# Design review: a minibinder for a PTS EIIB type-4 domain-containing protein

The target is a bacterial PTS EIIB type-4 domain-containing protein.

Target sequence: MVAQPAGDLNGLVVRVDDRLFHGQILYGWANGWAEAIWLVHDIVAANSTERALYEEQMEGVKGGILTIDEALARYHSSGCSVGRCLLIVASCVDLKRLIDGGARPYEIHLANLGEGEGKISIADSVNLSKDDCNIIENLQADGLSICLRKLPQSETKPVVIPSE

Starting minibinder: PEDFIEFIRKKAREVKKEPIKDQEKYFNGDSDLTEEEFKKLIEENAKEKAKEVREKSPKVDVSNEEFQRILNRILKLMI

Predicted starting complex, target first:
Amino acid sequence: MVAQPAGDLNGLVVRVDDRLFHGQILYGWANGWAEAIWLVHDIVAANSTERALYEEQMEGVKGGILTIDEALARYHSSGCSVGRCLLIVASCVDLKRLIDGGARPYEIHLANLGEGEGKISIADSVNLSKDDCNIIENLQADGLSICLRKLPQSETKPVVIPSE
Amino acid sequence: PEDFIEFIRKKAREVKKEPIKDQEKYFNGDSDLTEEEFKKLIEENAKEKAKEVREKSPKVDVSNEEFQRILNRILKLMI
Repeated sequence: MVAQPAGDLNGLVVRVDDRLFHGQILYGWANGWAEAIWLVHDIVAANSTERALYEEQMEGVKGGILTIDEALARYHSSGCSVGRCLLIVASCVDLKRLIDGGARPYEIHLANLGEGEGKISIADSVNLSKDDCNIIENLQADGLSICLRKLPQSETKPVVIPSE
Repeated sequence: PEDFIEFIRKKAREVKKEPIKDQEKYFNGDSDLTEEEFKKLIEENAKEKAKEVREKSPKVDVSNEEFQRILNRILKLMI
């Protein structure tokens, strides 16, 4: 497998990460590749306590906290992505909502999706339900670039959904 | 609710200002730690922080579901 250098990412990256904003983001992405970081989560955006948590973490980082609809409005008003922008969703369902709303990321990363009943492990810290697998397979069939990557310097790995 | 929000803001600031030793280096790619060594360090810190958060939470009228969701989010900031 040929490793891709971290500097090959260009434009909008959508990261699926159920931890939202944490040490991988602050020290890995915000310190380097990302010029702006958006947390996209309807509950966090609407709940003052949960919003406060991430507002403190994101102080000094360009970006913010948005609902899905706000993220789509921003995407469409700015056109196709410009610069190195990281947009984080907590689930494959929310990823699908962005894509269905017309977002076209340069690359999609599955980074953190925790364990749970009925989920299969496809990589370290990446676990998918049957519905998640269907979403990812459909997006891959539509030609979207989806890979495993946790940090900008990480070697990318393909996402392979096991056949049942 | 405002007391709980202030508790949440305080804890978020503490996590950001007092990173686990080597956390920044590890995520920047500058660490000598293996992934297993890093996970063990984080696990120990997360257990201690969870105990501290539960013991020092102000008593506020938040739903059990909201409290548990927010507690879980605080604990996940550390890793």

Every structure and every effect on binding described here comes from computation, not experiment.

## Step 1: K76R

K76R, applied to the starting binder, is predicted to yield a far looser complex. K76, in binder helix 3, rests against target R19 and hydrogen-bonds to it through its own backbone. With arginine there, the binder cannot be placed reliably. The charge is unchanged, so the bulkier guanidinium group may fit poorly beside another arginine. The starting sequence remains the working design.

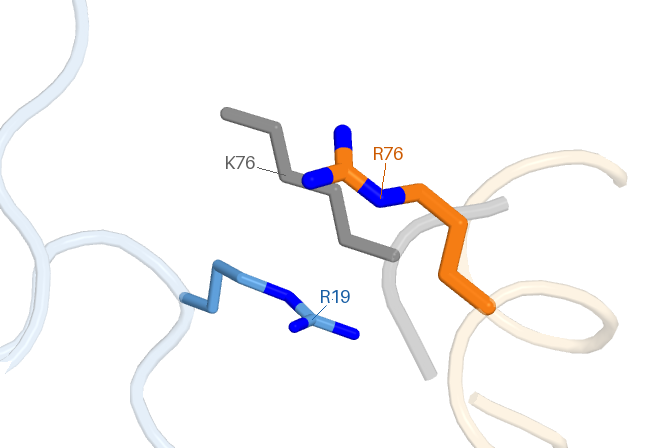
Binder K76R beside target R19, with the old side chain in gray, the new one in orange and the target in blue. Throughout, dashed lines are the polar contacts of just the one model drawn; the discussion ignores those that don't recur across predictions.

## Step 2: K39E

K39E makes no real difference to predicted complex formation. K39, in binder helix 2, forms a salt bridge with target D124, and glutamate puts a like charge there instead. Tolerance of this reversal suggests that the pair contributes little, perhaps because water screens it. The working design keeps K39.

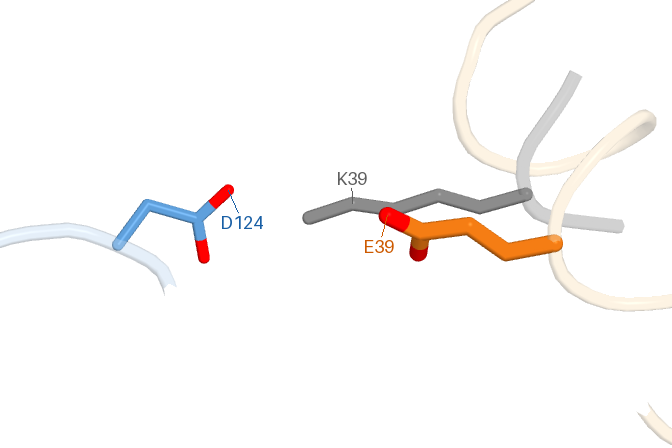
Binder K39E with target D124.

## Step 3: R73T

Against the target, the R73T variant is predicted to perform far worse than the working design. R73 reaches from binder helix 3 to form a salt bridge with target E50 while lying against target L53 and Y54. The variant has no dependable docked structure. Threonine is short, uncharged and less suited to a helix, so it probably replaces neither the charge pairing nor the packing. R73 stays.

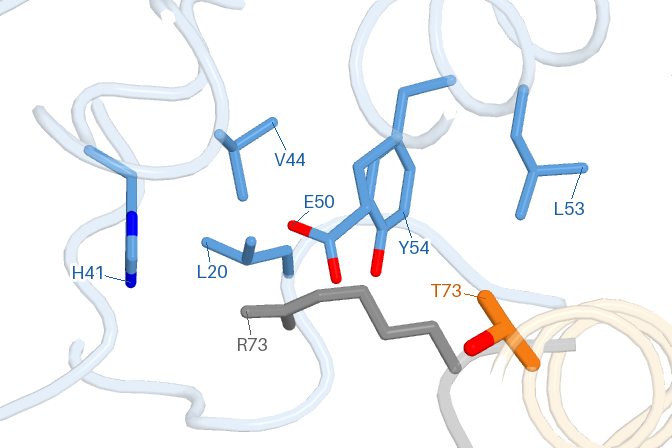
Binder R73T among target residues including V44, E50, L53 and Y54.

## Step 4: R13I, G29A and K39E

The form carrying R13I, G29A and K39E has much poorer modelled binding than the working design. Beforehand, R13 in binder helix 1 packs and pairs its charge with target E56, binder loop residue G29 grazes target Q153, and binder K39 pairs with target D124. No trustworthy complex emerges afterward. K39E is neutral alone, so suspicion falls on the loss of the arginine or of the flexible loop glycine, but neither is isolated. None of the mutations is kept.

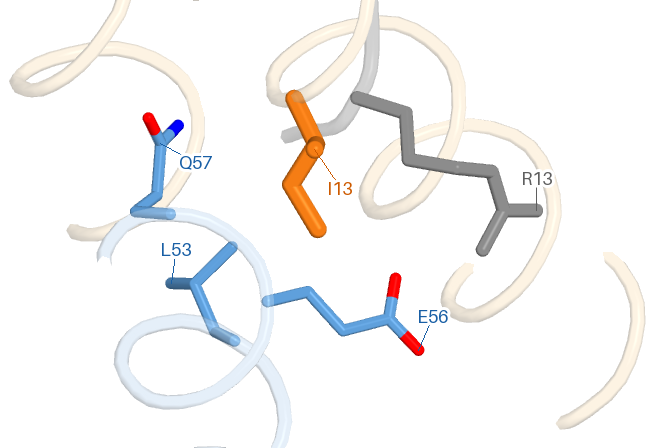
Binder R13I with target L53, E56 and Q57.

## Step 5: I5T

I5T is expected to make a far better binder. Near the start of binder helix 1, isoleucine simply sits against target T49. Threonine preserves that contact and adds a hydrogen bond to the same residue, so a small hydroxyl-bearing side chain plausibly suits this partly polar spot better.

Elsewhere, binder R69 gains contact with target I43, binder R9 loses its salt bridges to target E55 and E56, and the backbone of binder F27 loses its hydrogen bond to target Q153. Those bonds appear dispensable here. I5T enters the working design.

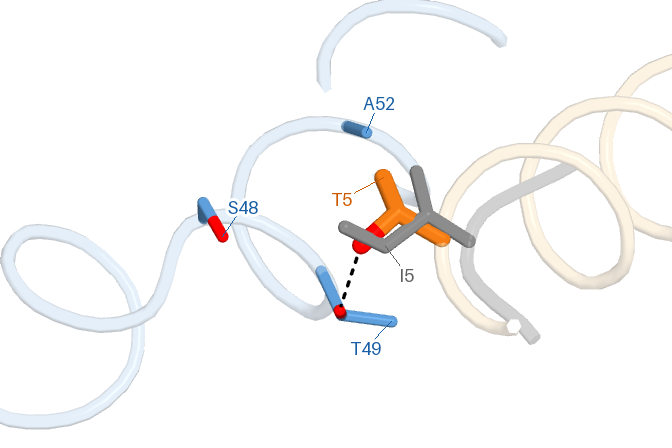
Binder I5T with target S48, T49 and A52.

## Step 6: R9N, A12K and F27Q

R9N, A12K and F27Q together yield a far weaker predicted binder. All lie in binder helix 1, where R9 contacts target E56 and F27 contacts target Q24. Binder A12 nestles against target L53 and E56, with its backbone hydrogen-bonded to target Q57. The variant's placement is too uncertain to show new contacts. Lysine may crowd the close approach at position 12, although lost packing at 9 or 27 could also matter. The working design is unchanged.

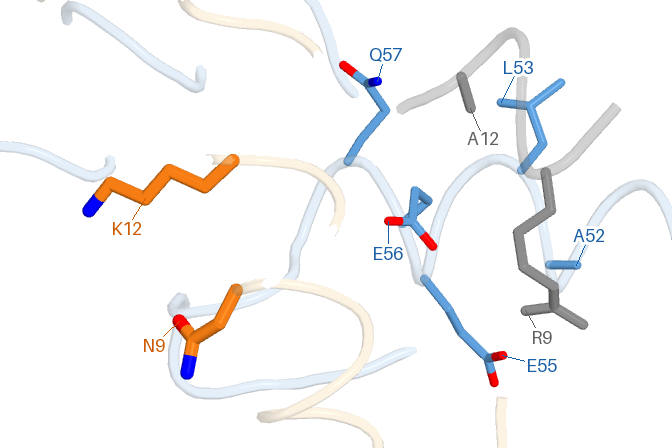
Binder A12K and R9N, overlaid on the earlier design's pose, with target A52, L53, E55, E56 and Q57.

## Step 7: A12G

The computed consequence of A12G for complex formation is a large loss. It removes the methyl group that binder helix 1 presents to target L53 and E56, and no reliable binding arrangement is found. Glycine also makes helices more flexible, so in this sequence the alanine may support both packing and local shape. The mutation is not adopted at this step.

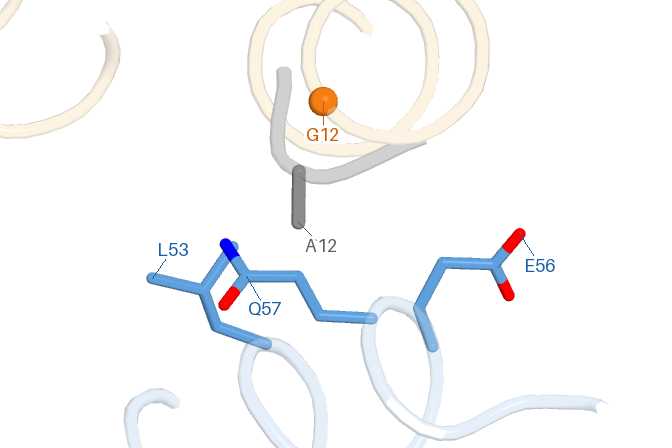
Binder A12G facing target L53, E56 and Q57.

## Step 8: P1S

The P1S variant is predicted to perform on par with the working design. Proline at the binder's N-terminus has no persistent target contact, and serine only brushes target T49. At the other end, binder L77 gains a backbone-to-backbone hydrogen bond with target G23, while binder I79 trades its backbone hydrogen bond to target R19 for packing. Position 1 seems too peripheral to matter much, and P1 stays.

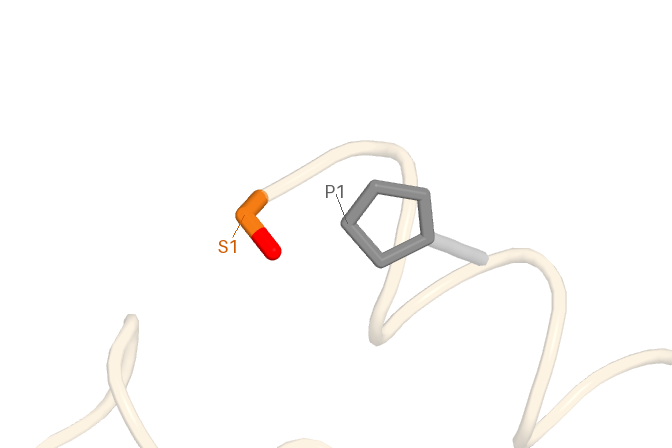
Binder P1S, with the old binder overlaid on the new pose and no target residue near enough to draw.

## Step 9: R9Y, A12F and R73Q

Against the target, the R9Y, A12F and R73Q form is modelled to perform worse than the working design. Binder Y9 keeps the contact with target E56, and binder F12 lies across target L53, E56 and Q57. Binder Q73 hydrogen-bonds to target Y54 and Q57, replacing an arginine that packs against target V44, E50 and Y54 and forms a salt bridge with E50.

The binder also shifts. Its V15 and P19 engage target Y27 and its K16 bonds to the backbone of target E56, while its F4 and T5 leave target T49. The new contacts apparently do not repay those lost at target T49 and E50, though no single mutation can be blamed. The set is dropped.

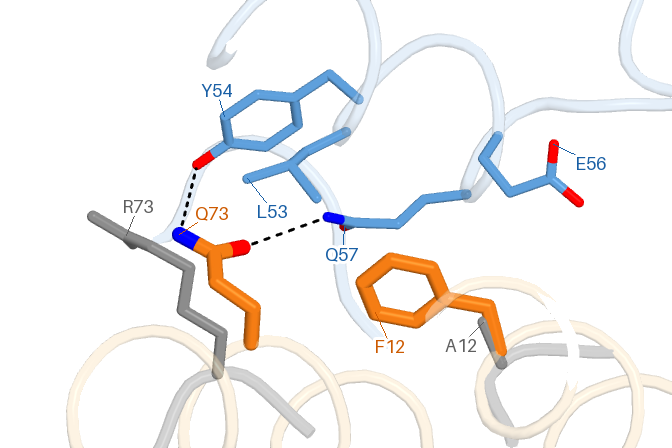
Binder R73Q and A12F with target L53, Y54, E56 and Q57, the old binder overlaid on the new pose.

## Step 10: A12Y, E24F and K76R

A12Y, E24F and K76R are expected to make a much worse binder. In the working design, A12 meets target L53, E56 and Q57, E24 farther along helix 1 leans on target Y27, and K76 lies against target R19. The variant gives no credible complex to inspect. K76R already carries a heavy penalty alone in step 1 and may account for this one, leaving the aromatic substitutions unresolved. None is carried forward.

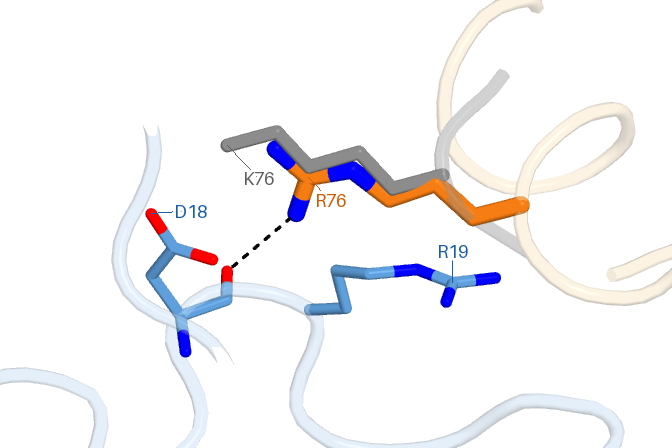
Binder K76R with target D18 and R19.

## Step 11: L77F

L77F, applied to the working design, yields far looser predicted binding. Near the end of binder helix 3, leucine fits against target L53, Y54 and Q57. Phenylalanine keeps Q57 but otherwise turns to target F21, H22 and L26, with a backbone-to-backbone hydrogen bond to target G23.

The changes spread. Binder R13, E66 and R69 lose contacts with target E56, N47 and I43, respectively, while binder R9, F27 and R73 gain them with target E55, Q153 and L53. The ring may be too large for the space beside target L53 and Y54, unsettling the wider interface. The mutation is rejected.

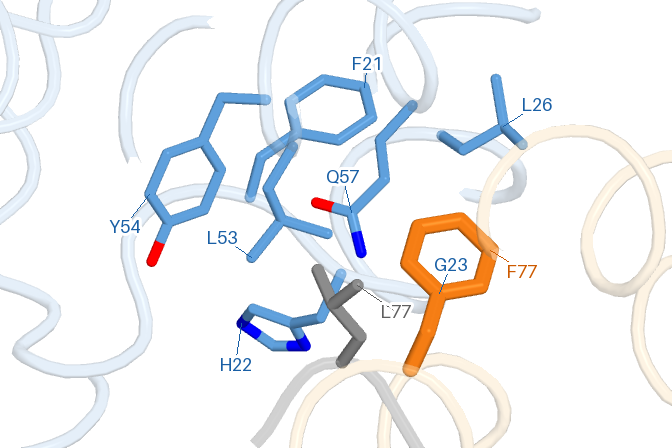
Binder L77F among target F21, H22, G23, L26, L53, Y54 and Q57.

## Step 12: I8F, F27W and E66M

For I8F, F27W and E66M, the predicted effect on complex formation is a steep loss. Binder I8 in helix 1 covers target T49 and L53, binder F27 meets target Q24, and binder E66 in helix 3 hydrogen-bonds to target N47. Where the variant would sit is unclear. The larger aromatics could crowd helix 1 off the surface, and methionine is a poor hydrogen-bond partner, but these causes cannot be separated. The working design stands.

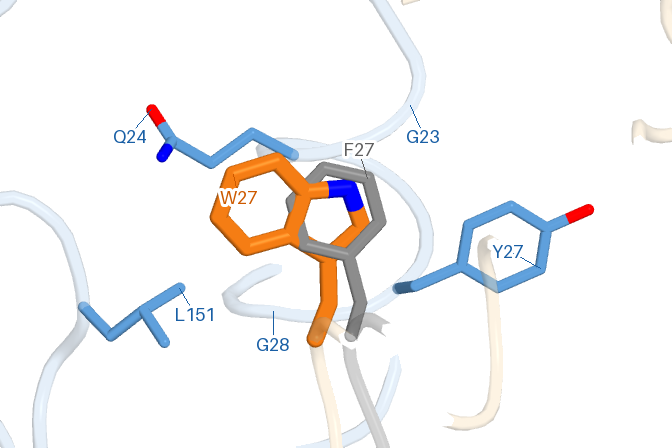
Binder F27W with target G23, Q24, Y27, G28 and L151.

## Step 13: A12G, K16R and P19V

Against the target, the A12G, K16R and P19V variant is predicted to perform better than the working design. All three sit in binder helix 1. G12 gives up alanine's packing against target L53 and E56 but keeps the backbone hydrogen bond to target Q57. Binder K16 contacts target L26 and Q57 and bonds to the target backbone at Q57 and E59, whereas R16 lies along Q57 and E59 and bonds to the backbone at E56 and E59. Binder P19 skims target Y27, and V19 lightly touches target G23 and L26 as well. The like-charge approach of binder E35 to target D124 also disappears.

A12G alone is strongly unfavorable in step 7, so its effect seems to depend on its neighbors. Arginine's multiple hydrogen-bond donors may grip the end of the target helix, and removing proline may steady the binder helix enough to tolerate glycine. Neither explanation is tested separately. All three mutations join the working design.

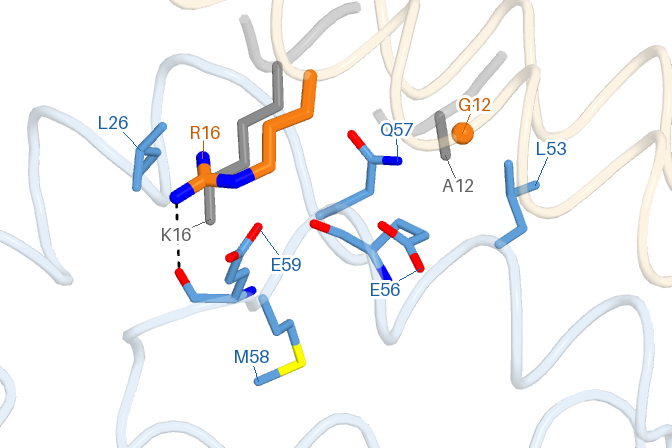
Binder K16R and A12G with target L26, L53, E56, Q57, M58 and E59.

## Step 14: E24T

The E24T form falls below the working design in computed binding. E24, late in binder helix 1, lies against target Y27, whereas threonine makes no lasting target contact. Binder F27 also loses its contact with target G23. Glutamate's value here is probably its reach, which lets its methylene groups meet the aromatic ring. E24 is retained.

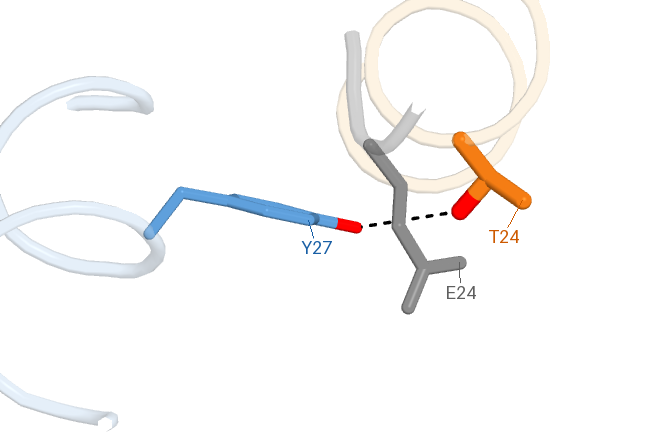
Binder E24T with target Y27.

## Step 15: L77I

L77I is expected to give a better binder. Both side chains reach from binder helix 3 to target L53, Y54 and Q57, so the contacts do not explain the gain. Isoleucine has the same size but branches closer to the backbone, which may give a snugger fit. The working design takes I77.

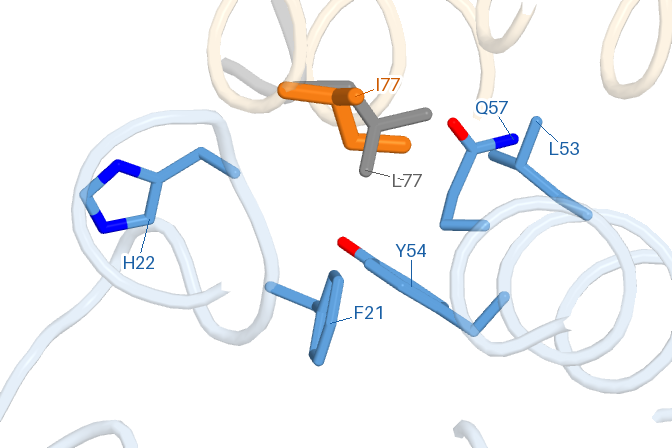
Binder L77I with target F21, H22, L53, Y54 and Q57.

## Step 16: E24H, E66D and I77L

E24H, E66D and I77L together yield a much looser binder in the predictions. Binder H24 maintains the contact with target Y27, and binder L77 meets target L53, Y54 and Q57 just as isoleucine does. Binder D66, a methylene shorter than glutamate, loses the hydrogen bond to target N47. Undoing step 15 probably explains part of the decline, and the lost bond or the histidine may add to it. The mutations are discarded.

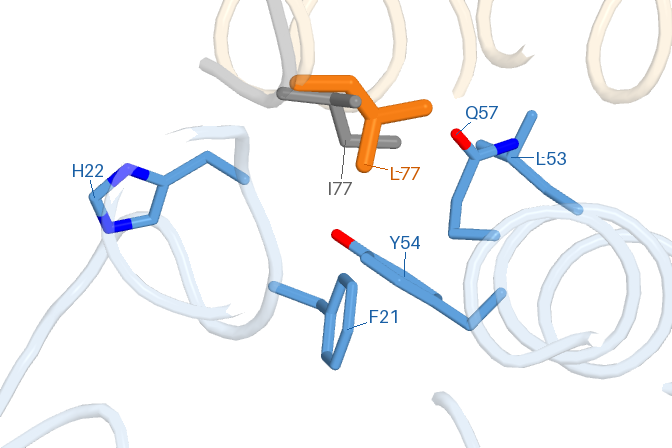
Binder I77L with target F21, H22, L53, Y54 and Q57.

## The resulting design

The best design is the one from step 15, carrying I5T, A12G, K16R, P19V and L77I. Its predicted binding is far better than that of the starting sequence, and its interface is modelled with confidence.

Final sequence: PEDFTEFIRKKGREVRKEVIKDQEKYFNGDSDLTEEEFKKLIEENAKEKAKEVREKSPKVDVSNEEFQRILNRILKIMI

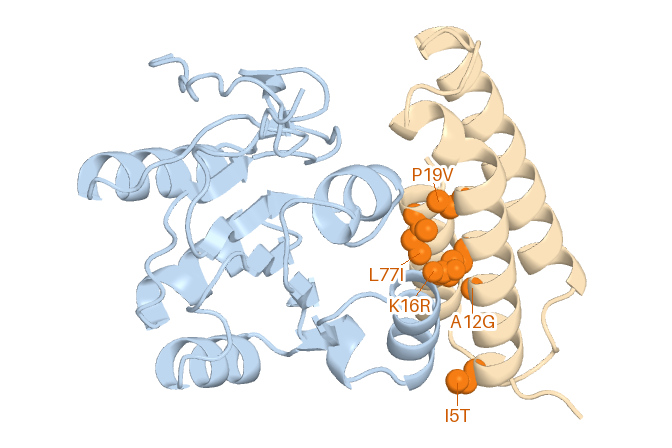
The whole final complex, with the target in pale blue, the binder in pale orange and the side chains that differ from the start as orange spheres.

## What this target wants from a binder

The predictions favor a binder whose helices 1 and 3 both engage the target helix spanning T49 to Q57. Single mutations give the clearest preferences. Binder position 5 favors threonine, which both touches and hydrogen-bonds to target T49. Binder position 73 favors arginine, long enough to pair with target E50 while covering V44 and Y54. Binder position 77 favors a medium aliphatic side chain against target L53, Y54 and Q57, with isoleucine ahead of leucine. Binder position 24 appears to need the reach to meet target Y27, and position 76 prefers lysine to arginine beside target R19.

Evidence from combined mutations is less specific. Binder G12, R16 and V19 are favored as a set and are best transferred together. Binder E66 is worth keeping for its bond to target N47, as are binder I8, R9, R13 and F27 for their helix 1 contacts, although none is tested alone. Binder F4, R69, I70 and I74 complete the packing around target T49, E50 and L53 but are never varied.

The predictions argue against phenylalanine at binder position 77, threonine at 24 or 73, and glycine at 12 without its companion mutations. Every variant with a large residue at 12 also fares worse, though always alongside other changes. The substitutions tried at binder positions 1 and 39 make little difference by themselves, so the favored direction is a close fit along the target helix, with little predicted reward for added aromatic bulk.